The target was a bacterial PaaI family thioesterase.

Target sequence: MTVQGGDVQKTHLCVSAEFVGQVERIESGKSSRVSLTVNSKMRVDEKGLAHGGFAFGLADYAAMVAVNDPYVVLLSSQARFLKPVIVGDRLEAQAEVTDEEGKKRKVHCEVFNQDRQKVFEGEFLCLVLTQHLLDKRID

Starting nanobody, numbered sequentially along the chain: EVQLVESGGGLVQPGGSLTLSCAASGFTFSTASMAWYRQAPGKKRELVAFIYPSGSAYYMDSVKGRFTISRDNAKNSVYLQMNSLRAEDTAVYYCAADRRGEADPSWGQGTLVTVSS

Predicted complex (target, then binder):
């Protein structure tokens, strides 16, 4: 059994690691690191270019686990797709909480490939709710 | 203006040690990922070591266990401790910064390391 450093994950516990990544480290309310190997199900064509949504999904997952609250939700994001991603790439997202104001958290995330080239950069505005989103009465 | 200034290169015998330093200015160092690259004559520039703002590090396979990258955010500096040096480590070593908001790294001018008996 490999001991992972950092805190126990408290959010997004049912995601498919195959498509959004494997959490490597969490410092709750501060940072996270998440890795993803790009598989053939993610490609957009026969040349093996990956759909940009998977770099985004990896970064979003990293941002959510950096906040690491059971009731975190994403409000908005800004994304920059910097370099192409292809099947076989091993991506690593590093997310850092850059601001906290009331229930809101801003998270900056950068994604690097196996050659340490930055392929994605994003900002994620998150809200920490007091209960599960689907239990909220919005009547 | 972004500046990365490497120092500490020189001539060293095989098996020896050397410490490279890179002093950074003109950007927020504490949020940047930092790296050392090297380029031997006639070869492509290759990543040697990479360090996140958090201090988490990555190394190319051939230097694992011999080289250590570190950073000092208070001094805006990144270091490469090179131990058990080999002839194949001979190269110009470059400091690089992956700054927040930038797609490509900023580069220093390089410092030469020669490993020769």
């Amino acid at each position: 059994m490999t001991v992972q450093g950092g805190d126990v994950q408290k959010t997004h516990l049912c995601v498919s690691a195959e498509f959004v990544g494997q959490v490597e480290r969490i410092e709750s309310g501060k940072s996270s690191r998440v890795s993803l190997t790009v598989n053939s199900k993610m490609r957009v064509d026969e040349k093996g270019l990956a759909h940009g949504g998977f770099a985004f999904g990896l970064a979003d997952y990293a941002a959510m686990v950096a906040v690491n609250d059971p009731y975190v939700v994403l409000l908005s994001s800004q994304a920059r797709f910097l370099k192409p991603v292809i099947v076989g790439d091993r991506l690593e997202a590093q997310a850092e909480v850059t601001d906290e104001e009331g229930k809101k958290r801003k998270v900056h995330c950068e994604v690097f490939n196996q050659d340490r080239q930055k392929v994605f950069e994003g900002e994620f505005l998150c809200l920490v709710l007091t209960q599960h989103l689907l239990d909220k009465r919005i009547d | 203006e972004v500046q990365l200034v490497e120092s500490g290169g020189g001539l060293v015998q095989p098996g020896g040690s050397l410490t490279l330093s890179c002093a950074a200015s003109g950007f927020t160092f504490s949020t940047a990922s930092m790296a050392w690259y090297r380029q031997a004559p006639g070869k492509k520039r290759e990543l040697v070591a990479f360090i996140y703002p958090s201090g988490s590090a990555y190394y190319m396979d051939s230097v694992k266990g011999r080289f250590t990258i570190s950073r000092d955010n208070a001094k805006n500096s990144v270091y490469l401790q090179m131990n058990s040096l080999r002839a194949e480590d001979t190269a110009v070593y470059y400091c690089a910064a992956d700054r927040r908001g930038e797609a490509d790294p900023s580069w220093g001018q390089g410092t030469l390391v020669t490993v020769s008996s």

All structures and binding effects described here came from computation, not from measurement.

## Design 1: Y52P/Y58T

Y52P/Y58T replaced two tyrosines in the binder's CDR2. Tyr52 had hydrogen-bonded to target Glu92 and Arg116 and lain against Gln94 and Phe112, while Tyr58 had rested on target Arg116. Predicted binding was far weaker than for the starting design, and no reliable complex emerged. Losing both rings probably stripped support from around Arg116, although their contributions could not be separated.

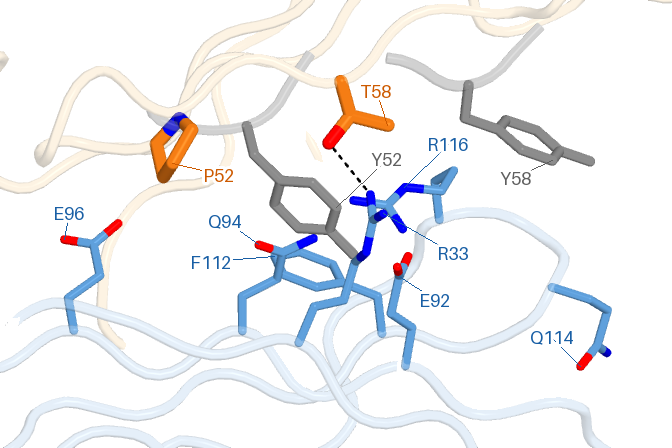
Y52P/Y58T near target Glu92, Phe112 and Arg116, with old side chains in gray, new ones in orange and target residues in blue. Each close-up shows one of several predicted models, with close polar atoms joined by dashes; the text goes by what most predictions agree on, which may be fewer bonds.

## Design 2: A103F

A103F changed a CDR3 alanine that touched target Leu82 and made a backbone hydrogen bond to Lys83. The replacement was predicted to be severely damaging. The binder could not be placed with confidence, perhaps because a rigid aromatic ring did not fit so close to this target loop.

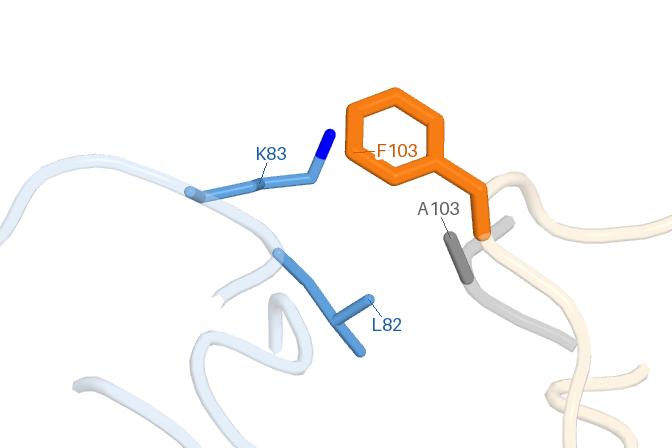
A103F beside target Leu82 and Lys83.

## Design 3: R99T/G101I

R99T/G101I altered two CDR3 residues that hydrogen-bonded through their backbones, Arg99 to target Lys118 and Gly101 to target Arg80 and Glu121. Predicted affinity was much lower than at the start, and the binding geometry was uncertain. Threonine and isoleucine both branch near the main chain, so either could have disfavored the loop shape those bonds required.

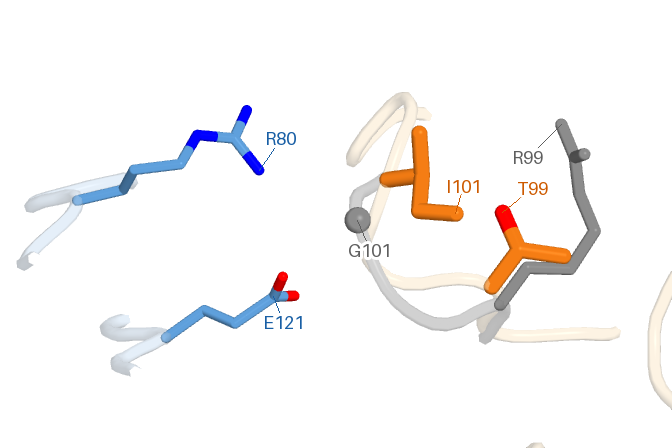
R99T/G101I laid onto the earlier pose, with target Arg80 and Glu121.

## Design 4: S54R

S54R lengthened a CDR2 serine that only grazed target Gln94 and Glu96. The predicted effect was negative. Arg54 lay against target Glu96 and Thr98, making hydrogen bonds that involved backbone atoms, but the binder shifted. Binder Phe50 exchanged target Phe112 and Arg116 for Gln94, and Tyr52 gained other contacts but lost its bond to target Glu92. The new interactions apparently did not repay the displaced ones.

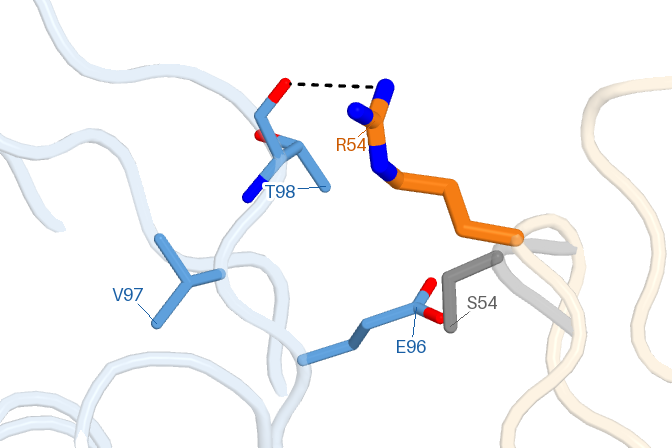
S54R near target Glu96 and Thr98, with the old binder laid onto the new pose.

## Design 5: Y58G

Y58G removed the CDR2 ring that leaned on target Arg116. This was predicted to be tolerated, but brought no gain and was not kept. Gly58 made only glancing contact with target Arg33, and binder Phe50 lost touch with target Phe112. The ring at position 58 therefore seemed dispensable, which cast suspicion on Y52P in design 1.

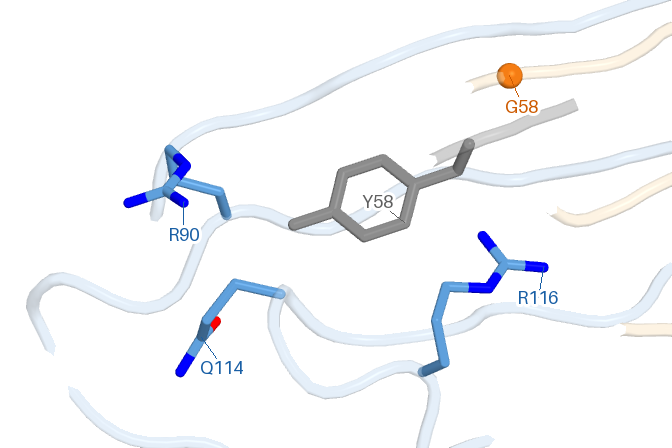
Y58G with target Arg90, Gln114 and Arg116.

## Design 6: Y52R/D104Y

Y52R/D104Y replaced the binder tyrosine that linked target Glu92 and Arg116, along with the CDR3 aspartate that formed a salt bridge with target Lys83. Binding was predicted to be far weaker than at the start, with no dependable structure. Arginine may have been repelled by target Arg116, and tyrosine could not preserve the ion pair with Lys83. Either change might have sufficed.

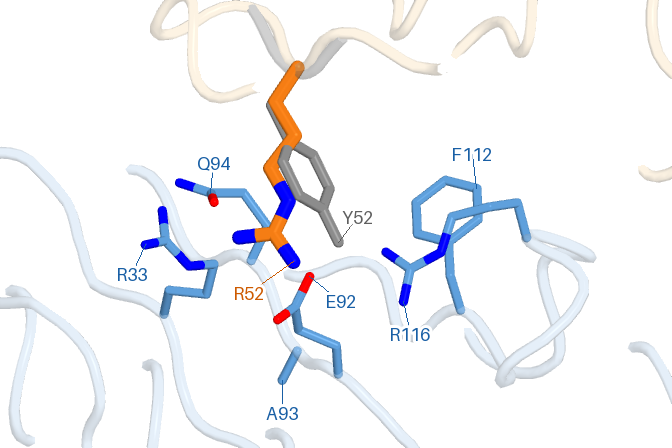
Y52R laid onto the earlier pose, among target Arg33, Glu92, Phe112 and Arg116.

## Design 7: R100P/A103F

In CDR3, R100P/A103F changed Arg100, which lay against target His108, and Ala103, which met target Leu82 and Lys83. The predicted effect was strongly negative, and the new contacts could not be assigned. A103F had already done comparable harm alone, so little could be learned about the proline.

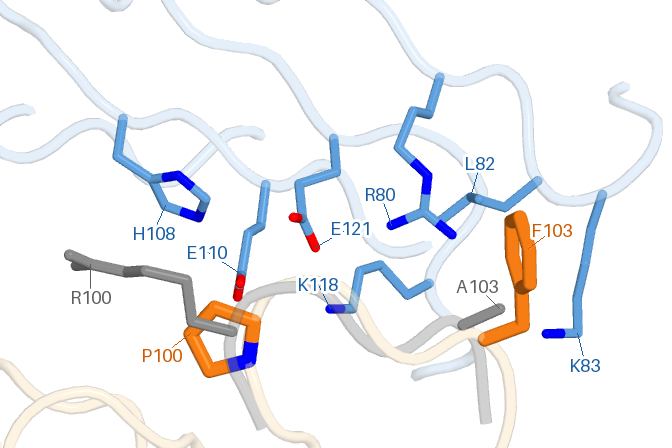
R100P/A103F laid onto the earlier pose, near target Leu82, Lys83 and His108.

## Design 8: Y52F/S56G

Y52F/S56G removed two CDR2 hydroxyl groups. Tyr52 had hydrogen-bonded to target Glu92 and Arg116, and Ser56 to target Arg33. Predicted affinity was far lower than for the starting design, and no convincing arrangement was found. Since phenylalanine retained the ring, aromatic packing alone appeared insufficient, though a more flexible backbone at Gly56 could also have contributed.

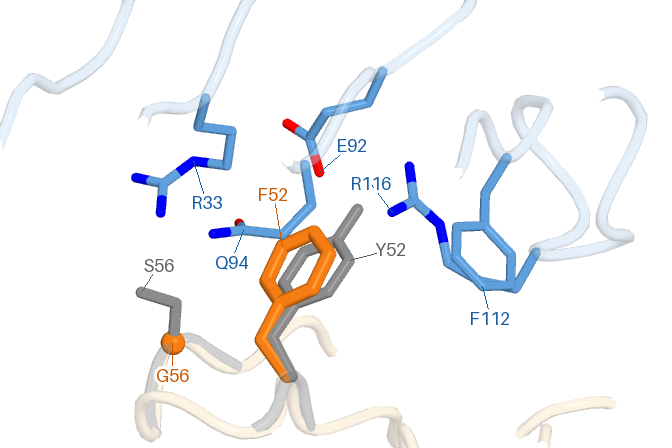
Y52F/S56G laid onto the earlier pose, with target Arg33, Glu92 and Arg116.

## Design 9: S56D/A103E

S56D/A103E put acids at binder Ser56, the partner of target Arg33, and at Ala103, next to target Leu82 and Lys83. Predicted binding was essentially unchanged, so the starting design remained the best design so far. Asp56 formed salt bridges with target Arg25 and Arg33, Glu103 kept the alanine's contacts, and binder Tyr52 also reached Arg33. The cost of taking charged groups out of water may have offset the new ion pairs.

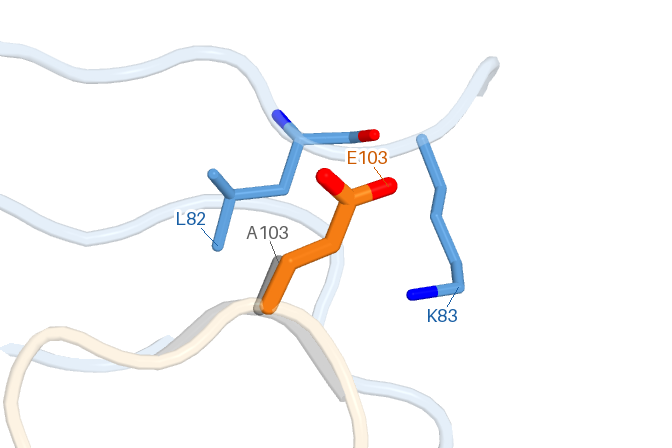
A103E beside target Leu82 and Lys83.

## Design 10: P53I

P53I replaced a CDR2 proline that scarcely reached target Glu96. It was predicted to be damaging. Ile53 made fuller contact with Glu96, but binder Tyr52 lost its hydrogen bonds to target Glu92 and Arg116, and Ser56 lost its bond to target Arg33. Proline probably held the loop in a shape that aligned its neighbors.

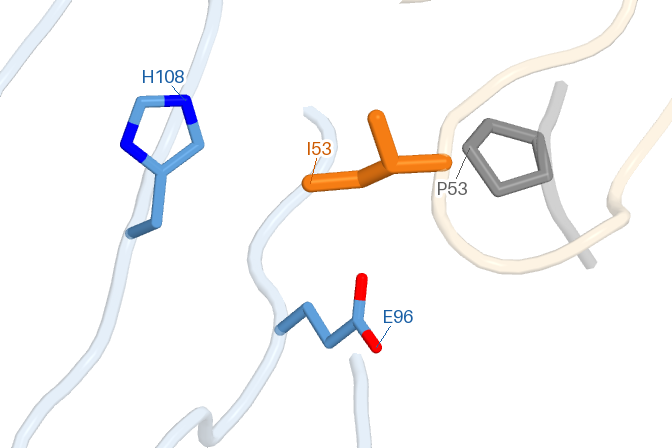
P53I with target Glu96 and His108.

## Design 11: T31I

T31I changed a CDR1 threonine that had no steady contact with the target. Predicted affinity was higher, and this became the best design so far. Ile31 settled against target His108. Elsewhere, binder Ser33 met target Phe112, Tyr52 met target Arg33, and Arg100 gained a salt bridge with target Glu123. The larger nonpolar side chain seemed to extend the interface without disturbing its center.

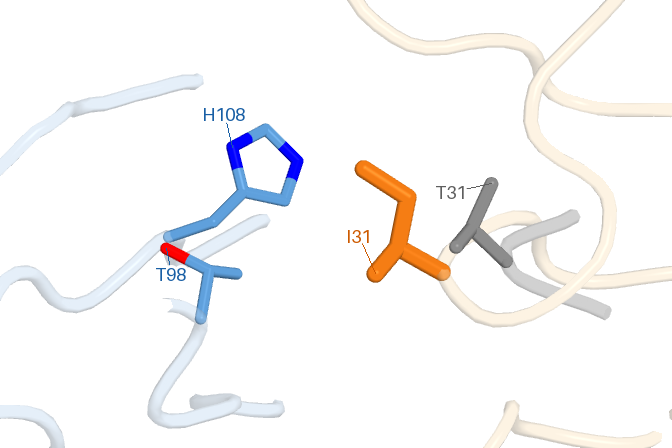
T31I beside target Thr98 and His108.

## Design 12: Y52R/E102Q

With Ile31 carried forward, Y52R/E102Q replaced binder Tyr52, nestled among target Arg33, Glu92, Gln94, Phe112 and Arg116, and CDR3 Glu102, whose backbone bonded to target Lys118. The pair was predicted to be highly damaging and gave no trustworthy complex. As in design 6, arginine seemed a poor match for a site flanked by two target arginines, although it was again not tested alone.

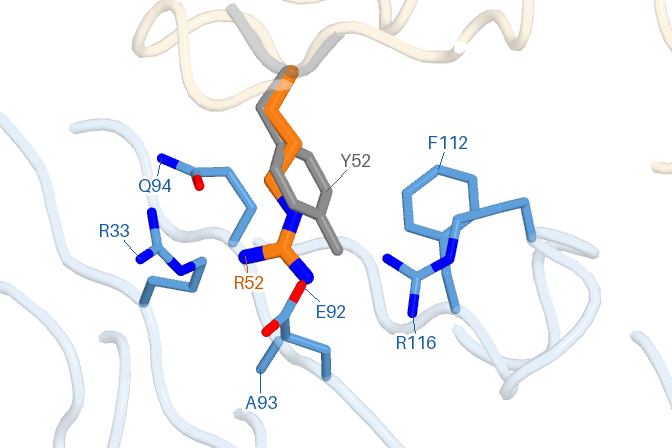
Y52R laid onto the earlier pose, near target Arg33, Glu92, Gln94 and Arg116.

## Design 13: P53K/R100H

P53K/R100H changed binder Pro53, now resting on target Glu96, and Arg100, which touched target His108 and paired with Glu123. Predicted binding was much weaker than for the best design so far, and the binder's placement was unresolved. Lysine may have loosened CDR2, while the shorter, mostly neutral histidine was unlikely to sustain the salt bridge.

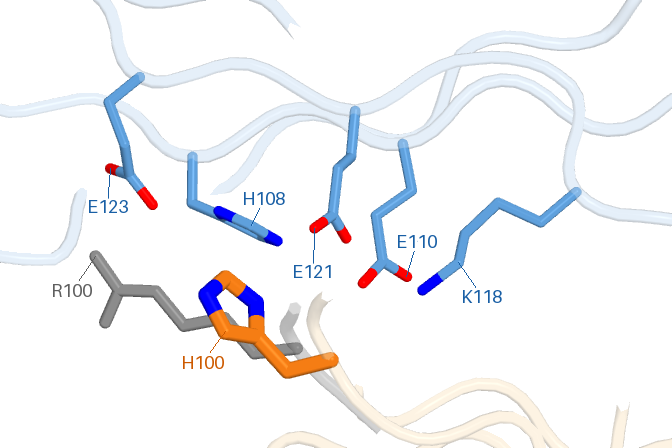
R100H near target His108, Glu121 and Glu123.

## Design 14: S54R with Ile31 present

S54R was applied to the Ile31 design, in which binder Ser54 lightly brushed target Ser31, Gln94 and Glu96. Predicted affinity was lower. Arg54 again engaged target Glu96 and Thr98, and again the binder moved. Despite some new contacts, binder Ile31, Ser33 and Phe50 parted from target His108, Phe112 and Arg116, respectively. Reaching toward Thr98 apparently drew the binder out of a better position.

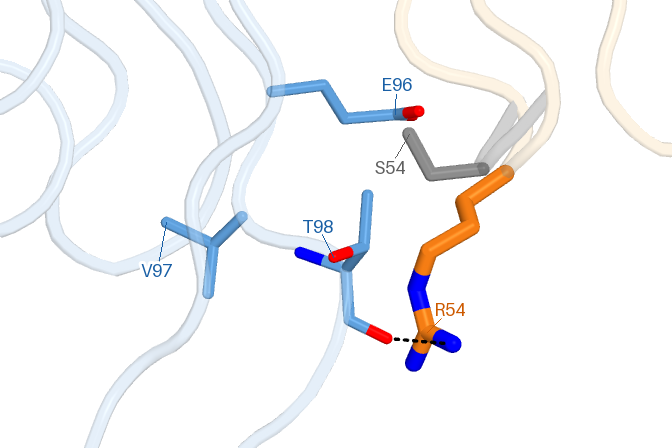
S54R with target Glu96, Val97 and Thr98, the old binder laid onto the new pose.

## Design 15: S54R/S56D

S54R/S56D replaced two CDR2 serines, Ser54 at the fringe of target Ser31, Gln94 and Glu96, and Ser56, hydrogen-bonded to target Arg33. The combination was predicted to be advantageous and joined Ile31 in the best design so far.

Arg54 now formed salt bridges with target Glu27 and Glu96, and Asp56 with target Arg25 and Arg33. Binder Ile31 added contacts with target Glu96 and Thr98, and Pro53 with target Gln94. Arg54 had been unfavorable without Asp56, and Asp56 had brought no gain alongside Glu103, so the two probably cooperated. The aspartate may have anchored the loop, letting the arginine find acidic partners without displacing the binder.

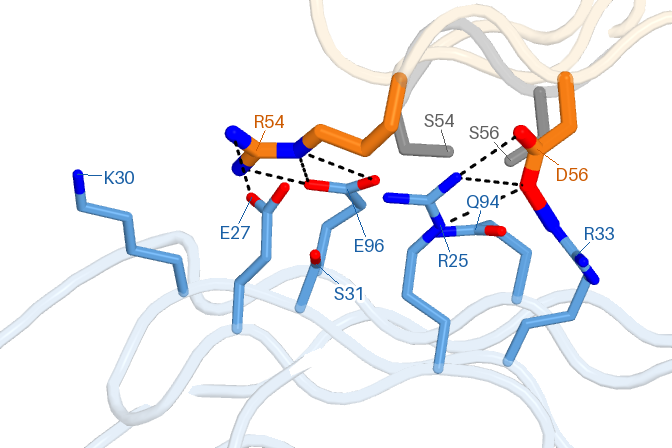
S54R/S56D with target Arg25, Glu27, Arg33 and Glu96.

## Design 16: P53H/E102S

P53H/E102S altered binder Pro53, which lay against target Gln94 and Glu96, and Glu102, with its backbone bond to target Lys118. Relative to the best design so far, the predicted effect was negative. His53 hydrogen-bonded to target Glu96, Ser102 kept the backbone bond, and Arg100 gained polar contacts with target Glu96 and His108. However, binder Ile31 lost target Glu96 and Thr98, and Ser33 lost target Phe112. That packing may have been worth more than the added bonds, though neither replacement could be singled out.

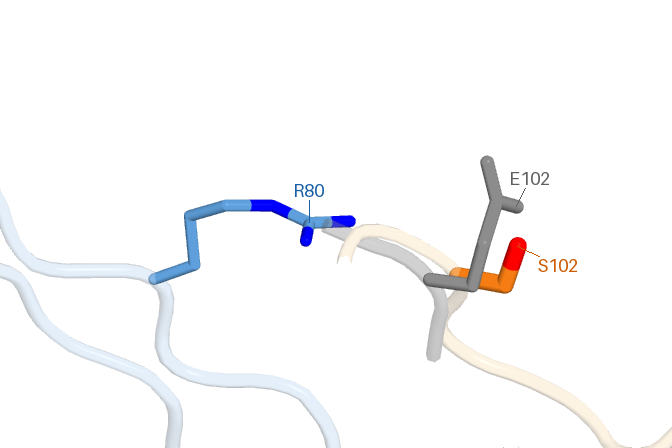
E102S near target Arg80.

## Design 17: D98N/E102Y

D98N/E102Y removed two negative charges from CDR3, where Asp98 touched target Phe112 and the Glu102 backbone bonded to target Lys118. Predicted binding was stronger, and both replacements were kept. Asn98 and Tyr102 made the same contacts as their predecessors, so the contacts did not explain the gain. Neutral side chains may simply have been less costly to bring into the interface.

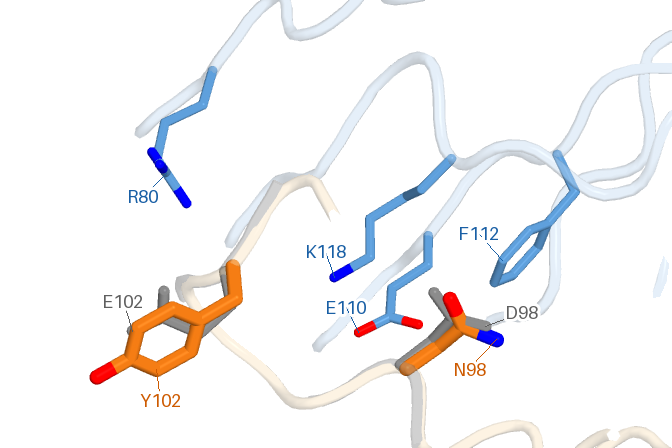
D98N/E102Y with target Arg80, Glu110, Phe112 and Lys118.

## What the predictions favored

The best design overall was design 17, carrying T31I/S54R/S56D/D98N/E102Y. Its predicted binding was far stronger than that of the starting nanobody, and its interface was modelled with confidence.

Final sequence: EVQLVESGGGLVQPGGSLTLSCAASGFTFSIASMAWYRQAPGKKRELVAFIYPRGDAYYMDSVKGRFTISRDNAKNSVYLQMNSLRAEDTAVYYCAANRRGYADPSWGQGTLVTVSS

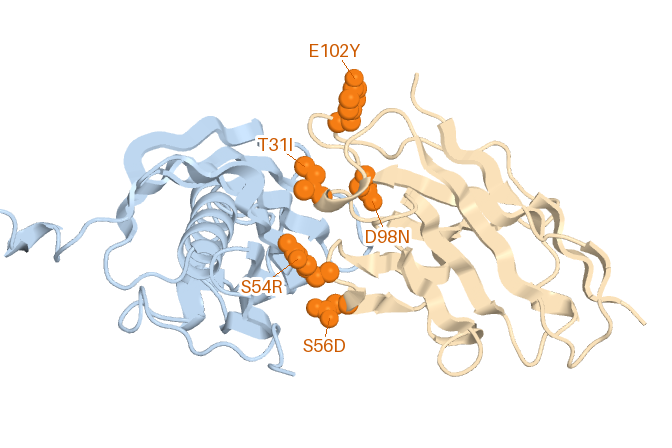
The whole final complex, with the target in pale blue, the binder in pale orange and side chains that differ from the start as orange spheres.

The predictions favored an aromatic center, with binder Phe50 and Tyr52 over target Phe112 and the tyrosine hydrogen-bonded to target Glu92 and Arg116. Every design lacking Tyr52 fared far worse, although each carried a second replacement, whereas Tyr58 appeared expendable. Around this center, the preferred binder had a nonpolar Ile31 against target His108, proline at 53, and Arg54 together with Asp56 to match neighboring acidic and basic target residues.

In CDR3, the favored design kept the backbone bonds of residues 99, 101 and 102 and the salt bridges from Arg100 and Asp104 to target Glu123 and Lys83. Neutral Asn98 and Tyr102 were favored as a pair. The predictions argued against phenylalanine at 103, branched residues at 99 and 101 together, replacing Pro53, and introducing Arg54 without Asp56. Added contacts tended to raise predicted affinity only when the existing ones survived.